# Side-chain changes in a minibinder against an SRCR domain of human M160

The surface covered by the binder lay on an SRCR domain of human scavenger receptor cysteine-rich type 1 protein M160. It consisted mostly of aspartate-rich loops, together with a serine in a helix and an isoleucine and a methionine contributed by strands.

Target sequence: LRLVGGSNRCSGRLEVYFQGRWGTVCDDGWNSKAAAVVCSQLDCPSSIIGMGLGNASTGYGKIWLDDVSCDGDESDLWSCRNSGWGNNDCSHSEDVGVICS

Starting sequence of the 92-residue helical minibinder: SRAERIARRIRELALRPEPDIEAILRAFEELGREGLSKYELRRIFRRVTGDEEAARLGEKIARMARDASELDRRQMRIMAERLRRRVREAAQ

This is the structural model for those sequences.
């Protein structure tokens, strides 16, 4: 996964690579435990985690994950409970952003 | 229903001239314990507020409140401020 459009690689709009395409994640059910998994997976600082796009813009195209529910210790985001790849009722106005610091 | 009563209280708190965001958050914590689906929460807030964005915000805050860390509560405060603005605009 990656964070796009932020001030560095540890901030921005969350995107996940699946089936040859980068796609976004919907913020339905999103909370700090899921954000912590993102920061850990990127090997980014996680002392203070922000949620939101910051200066990044919303994305376009596929929305890969929705209703992501993590315990906080998962090794990758898609191992958290979710609605399945590509299954969502979202728009890009609901794109997840994370700020690791 | 109990969830609708809590949602109406959130609306009334949002309409107060002086904002009381912490009271709004406490009410959302009560609502989060009701365990409703995102669709039921959106329906309730749509009915109570008459505003689709307020309904979206209400649903997201209530679901975040279920097991909120302090980081989650900071995000909830931001969303509650936005919810308050939407509710006040919709009431005009």
């Amino acid at each position: 996964l990656r964070l796009v459009g932020g001030s560095n690689r540890c901030s921005g709009r969350l995107e996940v690579y699946f089936q040859g395409r980068w796609g976004t994640v919907c913020d339905d059910g999103w909370n700090s435990k899921a954000a912590a998994v993102v920061c850990s997976q990127l090997d980014c600082p996680s002392s203070i985690i922000g949620m939101g796009l910051g200066n990044a813009s919303t994305g376009y195209g596929k929305i890969w994950l929705d209703d992501v529910s993590c315990d906080g210790d998962e090794s990758d985001l898609w191992s958290c409970r979710n609605s399945g790849w590509g299954n969502n009722d979202c728009s890009h106005s609901e794109d997840v952003g994370v700020i690791c610091s | 229903s109990r969830a609708e009563r809590i949602a109406r209280r959130i609306r009334e708190l949002a309409l107060r001239p002086e904002p009381d965001i912490e009271a709004i958050l406490r009410a959302f914590e009560e609502l989060g314990r009701e365990g409703l689906s995102k669709y039921e929460l959106r329906r309730i807030f749509r009915r109570v507020t008459g505003d689709e964005e307020a309904a979206r915000l209400g649903e997201k805050i209530a679901r975040m409140a279920r097991d909120a860390s302090e980081l989650d509560r900071r995000q909830m405060r931001i969303m509650a401020e936005r919810l308050r603005r939407r509710v006040r605009e919709a009431a005009q």

All structures and effects on binding described here were computed by structure prediction, and none was measured in a laboratory. Each design was made from the best one so far, called the reference, and was compared with it.

## Helices 3 and 4 and the acidic loops

For design 1, which combined p.Glu59Gln and p.Gln75Asn, tighter binding to the target was computed. The starting binder could not be placed on the target with confidence, so it offered no contacts for comparison. In the new complex, binder Gln59 in helix 4 formed a hydrogen bond with target Asp28, and binder Asn75 in helix 5 rested against target Met51. Removing a negative charge beside an aspartate plausibly relieved repulsion, although this design alone could not separate the two changes. Both were carried forward.

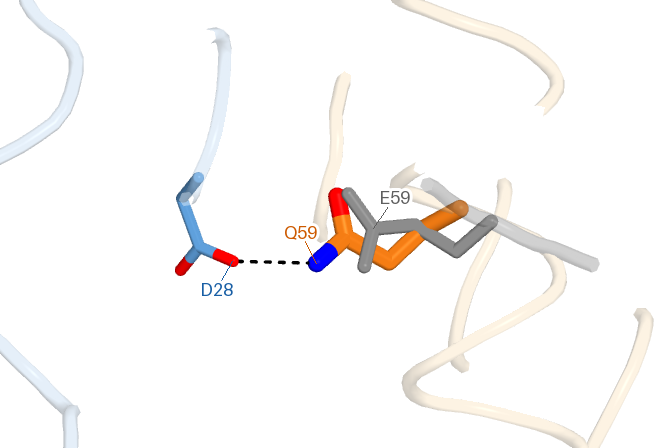
The p.Glu59Gln change beside target Asp28, with the old side chain in gray, the new one in orange and the target residue in blue. Here and below, any dashes link polar atoms that lie close in one sampled model; the discussion ignores those that don't recur across predictions.

Design 2 carried p.Arg42Lys, and its predicted affinity registered as flat. Binder Arg42 in helix 3 had formed salt bridges with target Asp28 and Asp89, whereas the shorter lysine only grazed Asp89. Elsewhere, binder Lys38 lost its packing against target Asp67, binder Met64 met target Met51, and binder Arg74 gained a hydrogen bond to the backbone of target Ile49. These gains may have offset the losses. The reference was retained.

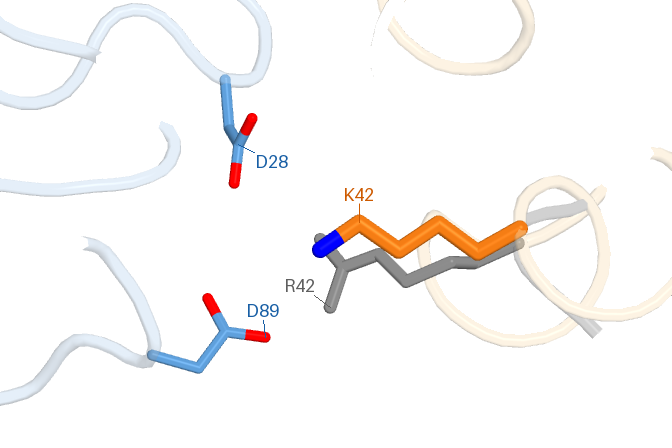
The p.Arg42Lys change with target Asp28 and Asp89.

In design 3 the binder was altered by p.Arg5Glu, and its modelled grip stayed about the same. Position 5 lay in helix 1, where neither side chain made a lasting contact with the target, which probably explains why a charge reversal was tolerated. The salt bridge from binder Arg42 to target Asp28 and the packing of binder Lys60 against target Asp27 disappeared without evident cost. The change was not kept.

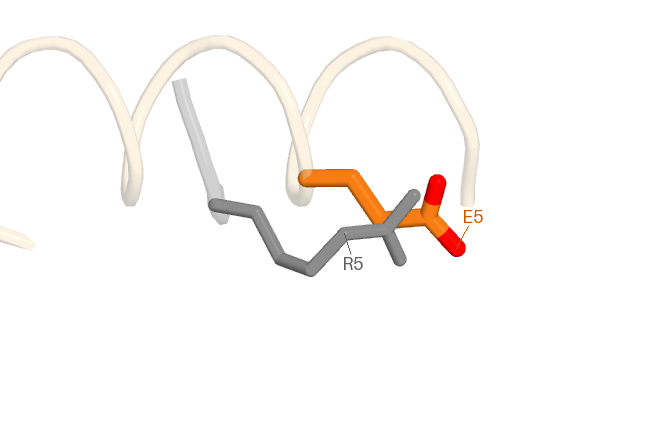
The p.Arg5Glu change, with no target residue near enough to be drawn.

With p.Lys38Tyr and p.Arg63His introduced in design 4, predicted affinity fell sharply. In the reference, binder Lys38 in helix 3 formed salt bridges with target Asp28, Asp66, Asp67 and Asp89, and binder Arg63 in helix 4 paired with target Asp67. The altered binder had no reliable placement. Tyrosine is neutral and histidine mostly so, and the aspartate cluster presumably lost its countercharge. The share of each change was unresolved, and both were discarded.

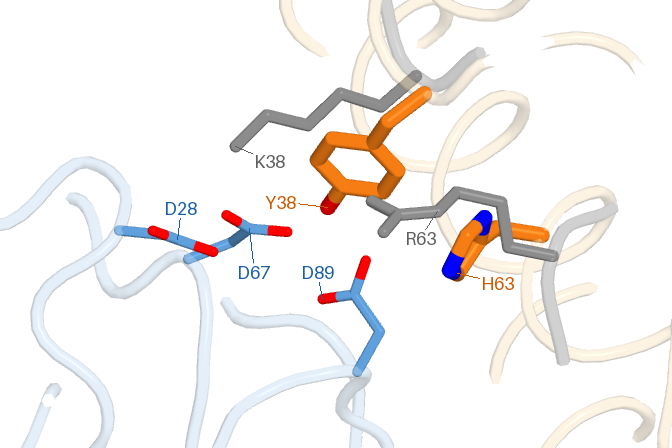
The p.Lys38Tyr and p.Arg63His changes with target Asp28, Asp67 and Asp89, the old binder laid onto the new pose.

The changes p.Gln59Val and p.Met64Arg were predicted to make design 5 a far looser binder than the reference. Both lay in helix 4, where Gln59 had hydrogen-bonded to target Asp28 and Met64 had leaned against target Asn31. No dependable binding arrangement remained. Branched valine suits helices poorly, and arginine put a charge where a nonpolar side chain had been, so either could have been responsible. Neither was carried forward.

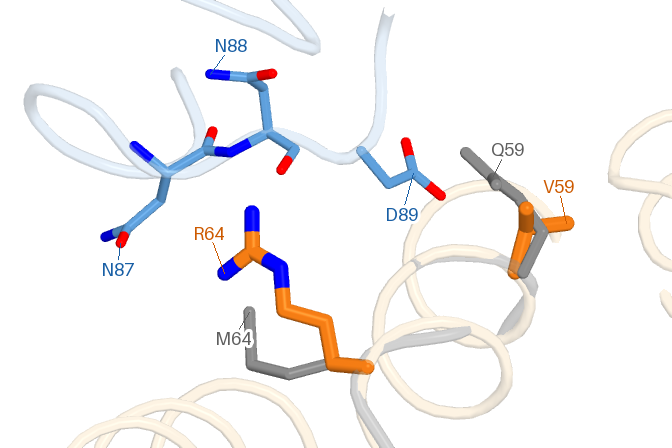
The p.Met64Arg and p.Gln59Val changes with target Asn87, Asn88 and Asp89, the old binder superimposed on the new pose.

Design 6 carried p.Arg42His and p.Lys60Tyr, and its predicted affinity was steeply down. Binder Lys60 in helix 4 had formed salt bridges with target Asp27, Asp28 and Glu94, alongside those from binder Arg42 to target Asp28 and Asp89. With both residues replaced, the position of the binder became uncertain. Loss of positive charge facing the acidic loops was the likely cause, though it could not be assigned to one position. The reference stood.

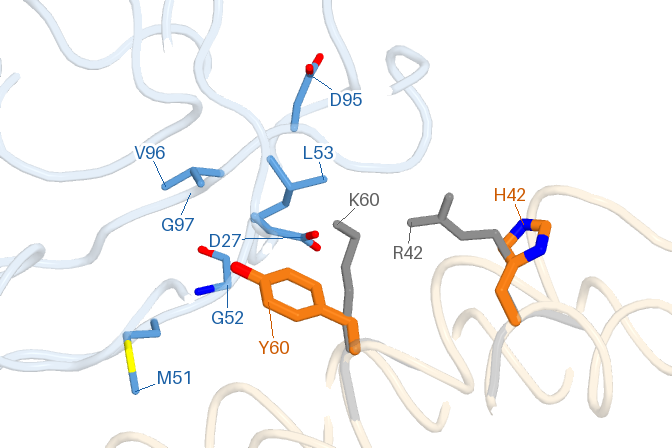
The p.Lys60Tyr and p.Arg42His changes with target residues including Asp27, Met51, Leu53 and Asp95, the old binder laid onto the new pose.

For p.Gln59Met, the sole change in design 7, much weaker binding was computed. The binder glutamine that had hydrogen-bonded to target Asp28 gave way to a long nonpolar side chain, and the complex was no longer predicted with confidence. Methionine may have been hard to accommodate beside the charged loop, but there were no trustworthy contacts to confirm this. The change was dropped.

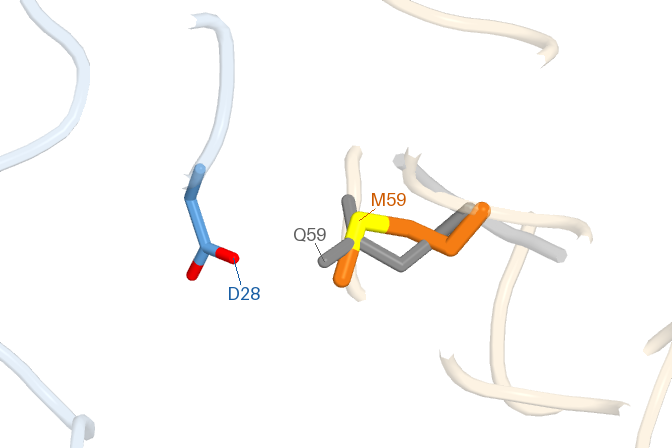
The p.Gln59Met change with target Asp28.

## Helix 5 and the surface around target Met51 and Ser32

In design 8 the binder was altered by p.Gln59Met together with p.Asn75Met, and its modelled grip loosened. Binder Met59 made only glancing contact with target Asp28, while binder Met75 lay against target Met51 as the asparagine had. Binder Arg42 exchanged its salt bridges with target Asp28 and Asp89 for a pairing with Glu94, and binder Lys38 stopped packing against target Asp67. The decline was milder than with p.Gln59Met alone, suggesting that the longer side chain at position 75 compensated in part. Neither change was kept.

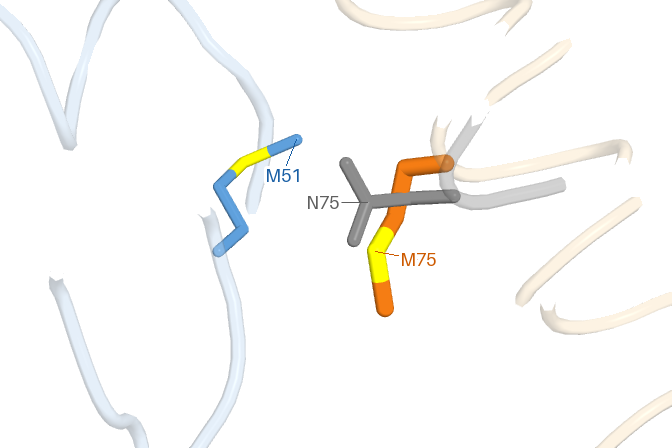
The p.Asn75Met change with target Met51.

With p.Asn75Gln introduced in design 9, predicted affinity rose. This restored the starting residue in helix 5. Both amides touched target Met51, but the extra methylene of glutamine may have allowed a better fit against its nonpolar side chain. The design became the reference. Because it differed from the start only by p.Glu59Gln, the gain in design 1 could now be traced to that change.

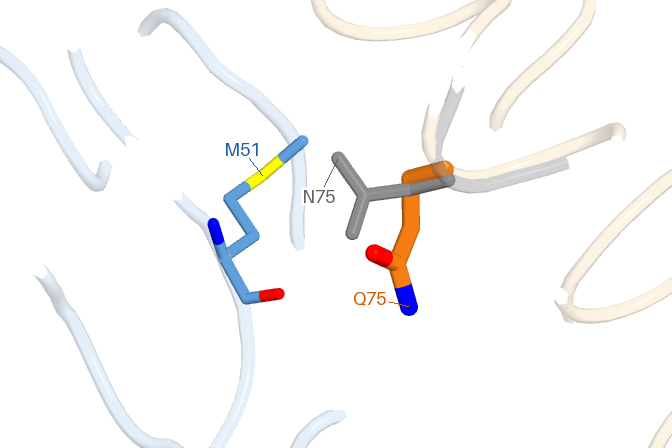
The p.Asn75Gln change with target Met51.

The change p.Gly35Arg was predicted to make design 10 a tighter binder than the reference. Position 35 lay in a binder loop, and neither glycine nor arginine engaged the target steadily, so the contacts did not explain the gain. Longer-range attraction to the acidic surface or a less flexible loop were possible reasons. Arg35 was carried forward.

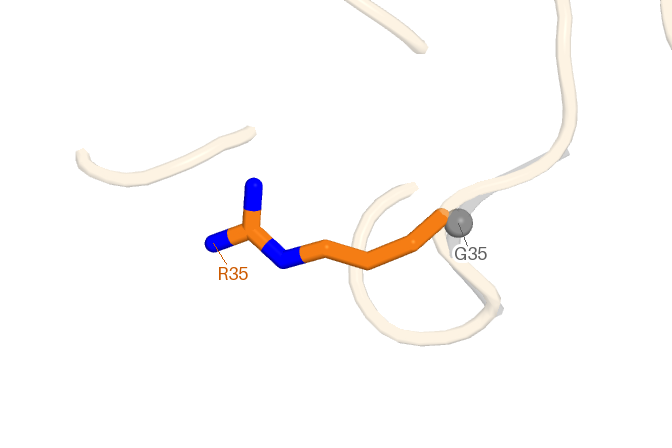
The p.Gly35Arg change, with no target residue close enough to be shown.

Design 11 carried p.Gln75Asn, and its predicted affinity was down by a wide margin. Binder Asn75 still met target Met51, but contacts shifted elsewhere. Binder Arg56 gained packing and a salt bridge with target Glu94, and binder Met64 reached target Met51. Meanwhile, binder Arg42 lost its bridge to target Asp28, and binder Lys60 no longer lay against target Glu94. As in design 9, glutamine was preferred, perhaps because the shorter asparagine reached the methionine only if the binder sat differently. Gln75 was retained.

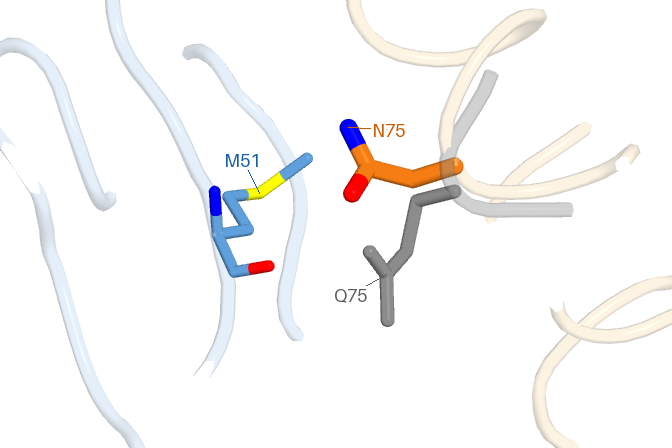
The p.Gln75Asn change with target Met51.

For p.Ser69Leu and p.Asp72Gln, combined in design 12, far weaker binding was computed. Binder Ser69, in the loop before helix 5, had hydrogen-bonded to target Ser32, and binder Asp72 within that helix had bonded to both the side chain and the backbone of the same serine. The new design could not be docked convincingly. A leucine side chain cannot form hydrogen bonds, and glutamine is longer than aspartate and uncharged, so either change might have disrupted this compact polar site. Both were discarded.

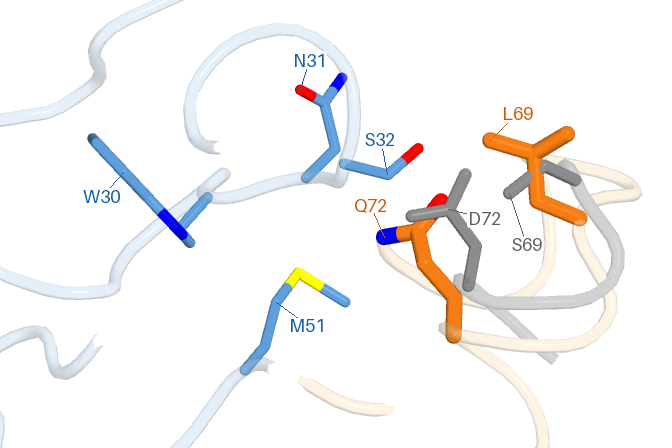
The p.Asp72Gln and p.Ser69Leu changes with target Trp30, Asn31, Ser32 and Met51.

In design 13 the binder was altered by p.Lys38Asn and p.Asp72Asn, and its modelled grip loosened greatly. No well-defined complex was obtained. At binder position 38, asparagine lacked the charge and reach with which lysine had engaged target Asp28, Asp66, Asp67 and Asp89. At position 72 it kept the shape of aspartate but would be a weaker hydrogen-bond acceptor for target Ser32. Either loss could have accounted for the result, and the reference was unchanged.

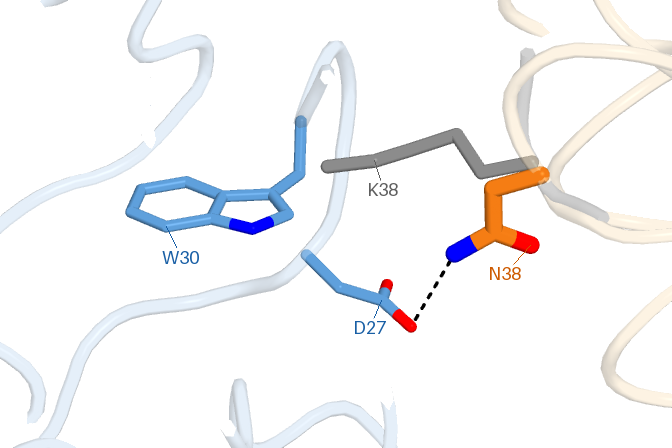
The p.Lys38Asn change with target Asp27 and Trp30, the old binder overlaid on the new pose.

With p.Ala23Glu and p.Gln75Asn introduced in design 14, predicted affinity fell steeply. Position 23 in helix 2 had no stable contact with the target before or after, and binder Asn75 remained against target Met51. Binder Lys38, Lys60 and Leu71 lost their packing against target Asp28, Glu94 and Ile49, respectively, while binder Arg56 engaged target Glu94 and binder Asp72 met target Asn31. Since p.Gln75Asn alone had produced a large decline in design 11, it was probably sufficient here. Neither change was adopted.

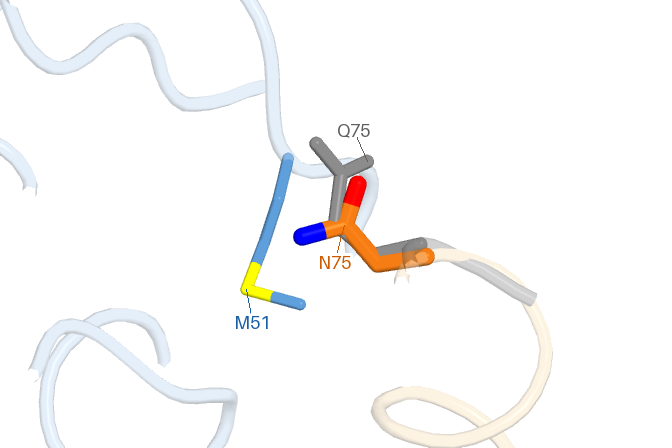
The p.Gln75Asn change of design 14 with target Met51.

## The periphery and the basic face of the binder

The changes p.Asp51Ser and p.Arg88Leu were predicted to make design 15 a tighter binder than the reference. Binder position 51 lay in a loop and position 88 near the end of helix 5, and neither held a persistent contact with the target in either design. The contacts therefore gave no explanation, nor did net charge, since a negative and a positive residue were removed together. The pair entered the reference with their separate contributions unknown.

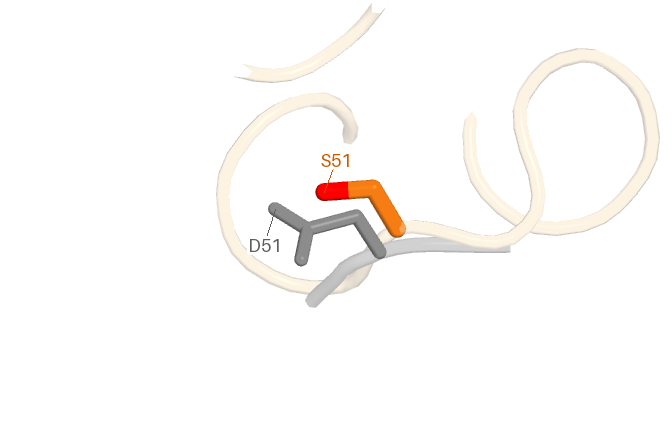
The p.Asp51Ser change in the binder, with no target residue within drawing range.

Design 16 carried p.Tyr39Arg, and its predicted affinity was essentially level. Binder Tyr39 in helix 3 had rested on target Asp89, whereas arginine found no steady partner. Binder Arg56 and Met64 gained packing against target Glu94 and Met51, respectively, while binder Lys38 lost its packing against target Asp67 and binder Arg42 its bridge to target Asp28. The tyrosine contact thus appeared dispensable, and an additional unpaired positive charge brought no net benefit here. The change was not kept.

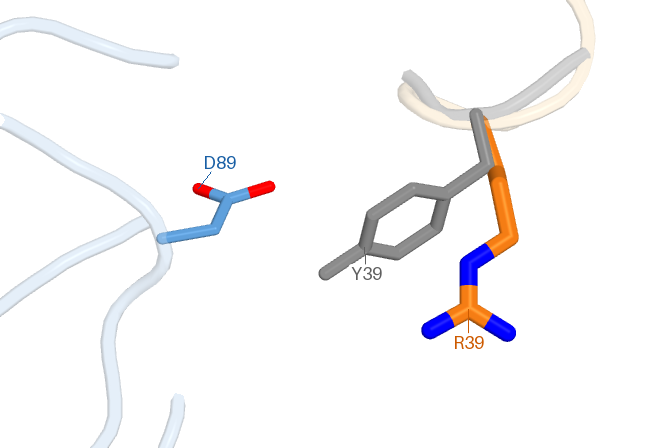
The p.Tyr39Arg change with target Asp89.

For design 17, which combined p.Lys60Arg and p.Asp72Thr, much weaker binding was computed. Binder Lys60 had lain against target Asp27 and Glu94 and formed salt bridges with them and with Asp28, while binder Asp72 had held target Ser32. The altered binder had no credible placement. Arginine preserved the charge, but its broader head group may have fitted poorly, and neutral, branched threonine may have failed to reproduce the hydrogen bonds of aspartate. The effects could not be separated, and both changes were dropped.

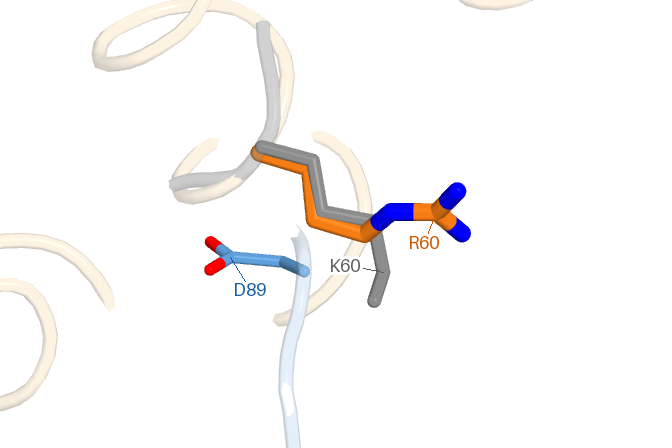
The p.Lys60Arg change with target Asp89, the old binder laid onto the new pose.

In design 18 the binder was altered by p.Gln59Ala, and its modelled grip remained much as it was. Alanine gave up the hydrogen bond to target Asp28 and formed no lasting contact in its place, so that bond apparently contributed little. The benefit of p.Glu59Gln was therefore better explained by removal of a negative charge, and the cost of methionine by its nonpolar bulk. The reference kept Gln59.

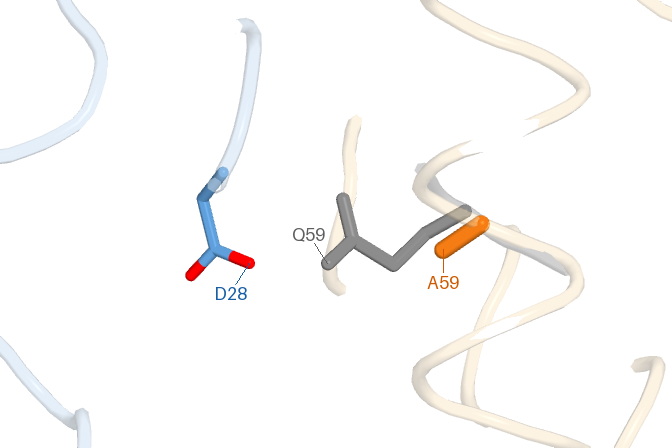
The p.Gln59Ala change with target Asp28.

With p.Arg56His and p.Arg63His introduced in design 19, predicted affinity fell sharply. In helix 4, the salt bridge from binder Arg56 to target Glu94 became a hydrogen bond, and that from binder Arg63 to target Asp67 gave way to packing against target Gly29. Binder Lys38, Met64 and Asp72 also lost packing against target Asp67, Asn31 and Ser32, respectively. The shorter, largely neutral histidines still touched the target but apparently could not replace the ion pairs. Their individual effects were not isolated, and neither was retained.

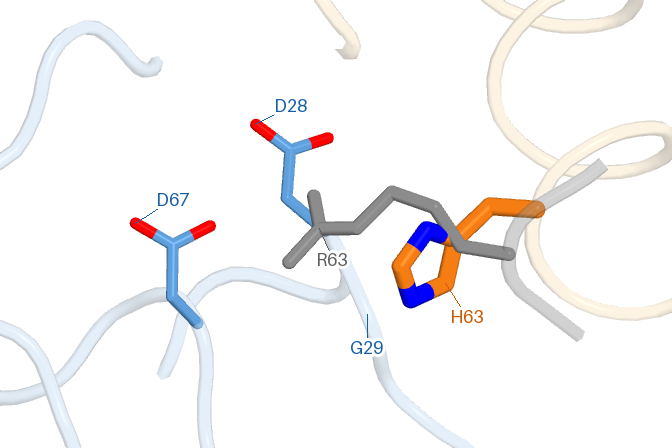
The p.Arg63His change with target Asp28, Gly29 and Asp67.

## The interface as a whole

The best design overall was design 15, which carried p.Gly35Arg, p.Asp51Ser, p.Glu59Gln and p.Arg88Leu. It was predicted to bind far better than the starting binder, and its interface was modelled with confidence.

Final sequence: SRAERIARRIRELALRPEPDIEAILRAFEELGRERLSKYELRRIFRRVTGSEEAARLGQKIARMARDASELDRRQMRIMAERLRRRVLEAAQ

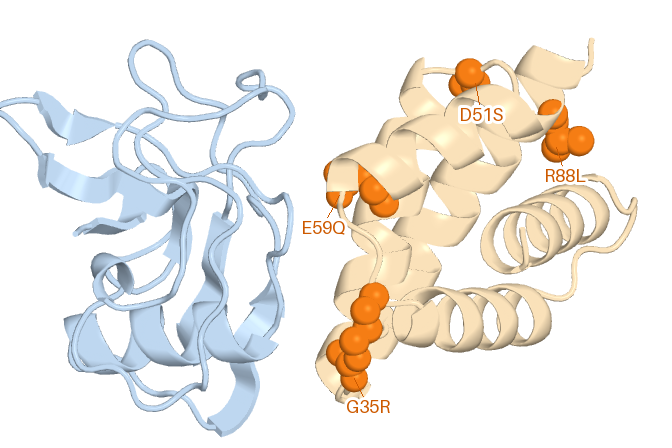
The whole final complex, with the target in pale blue, the binder in pale orange and the side chains that differ from the start as orange spheres.

The predictions favored long, positively charged side chains facing the acidic loops. Binder Lys38, Arg42 and Arg63 engaged the cluster of target Asp28, Asp66, Asp67 and Asp89, while binder Arg56 and Lys60 between them covered target Asp27, Asp28 and Glu94. Every design that put a neutral residue or histidine at these positions fared far worse, although each contained two changes. Lysine was tolerated at binder position 42, as was arginine in place of Tyr39. At position 59, beside target Asp28, the predictions favored glutamine or alanine and disfavored glutamate and methionine.

Beyond the acidic loops, the favored binder presented the short polar side chains of Ser69 and Asp72 to target Ser32, with Met64 against target Asn31 and Leu71 against target Ser32 and Ile49. Of these, Leu71 was never varied and the others only in paired changes. Position 75, against target Met51, called for glutamine over the shorter asparagine. Away from the contacts, binder Arg35 and the combination of Ser51 with Leu88 improved predicted binding for reasons left unresolved. Overall, the predictions argued against neutralizing the basic face, placing an acid or a long nonpolar side chain at position 59, disturbing the hydrogen bonds to target Ser32, and shortening binder Gln75.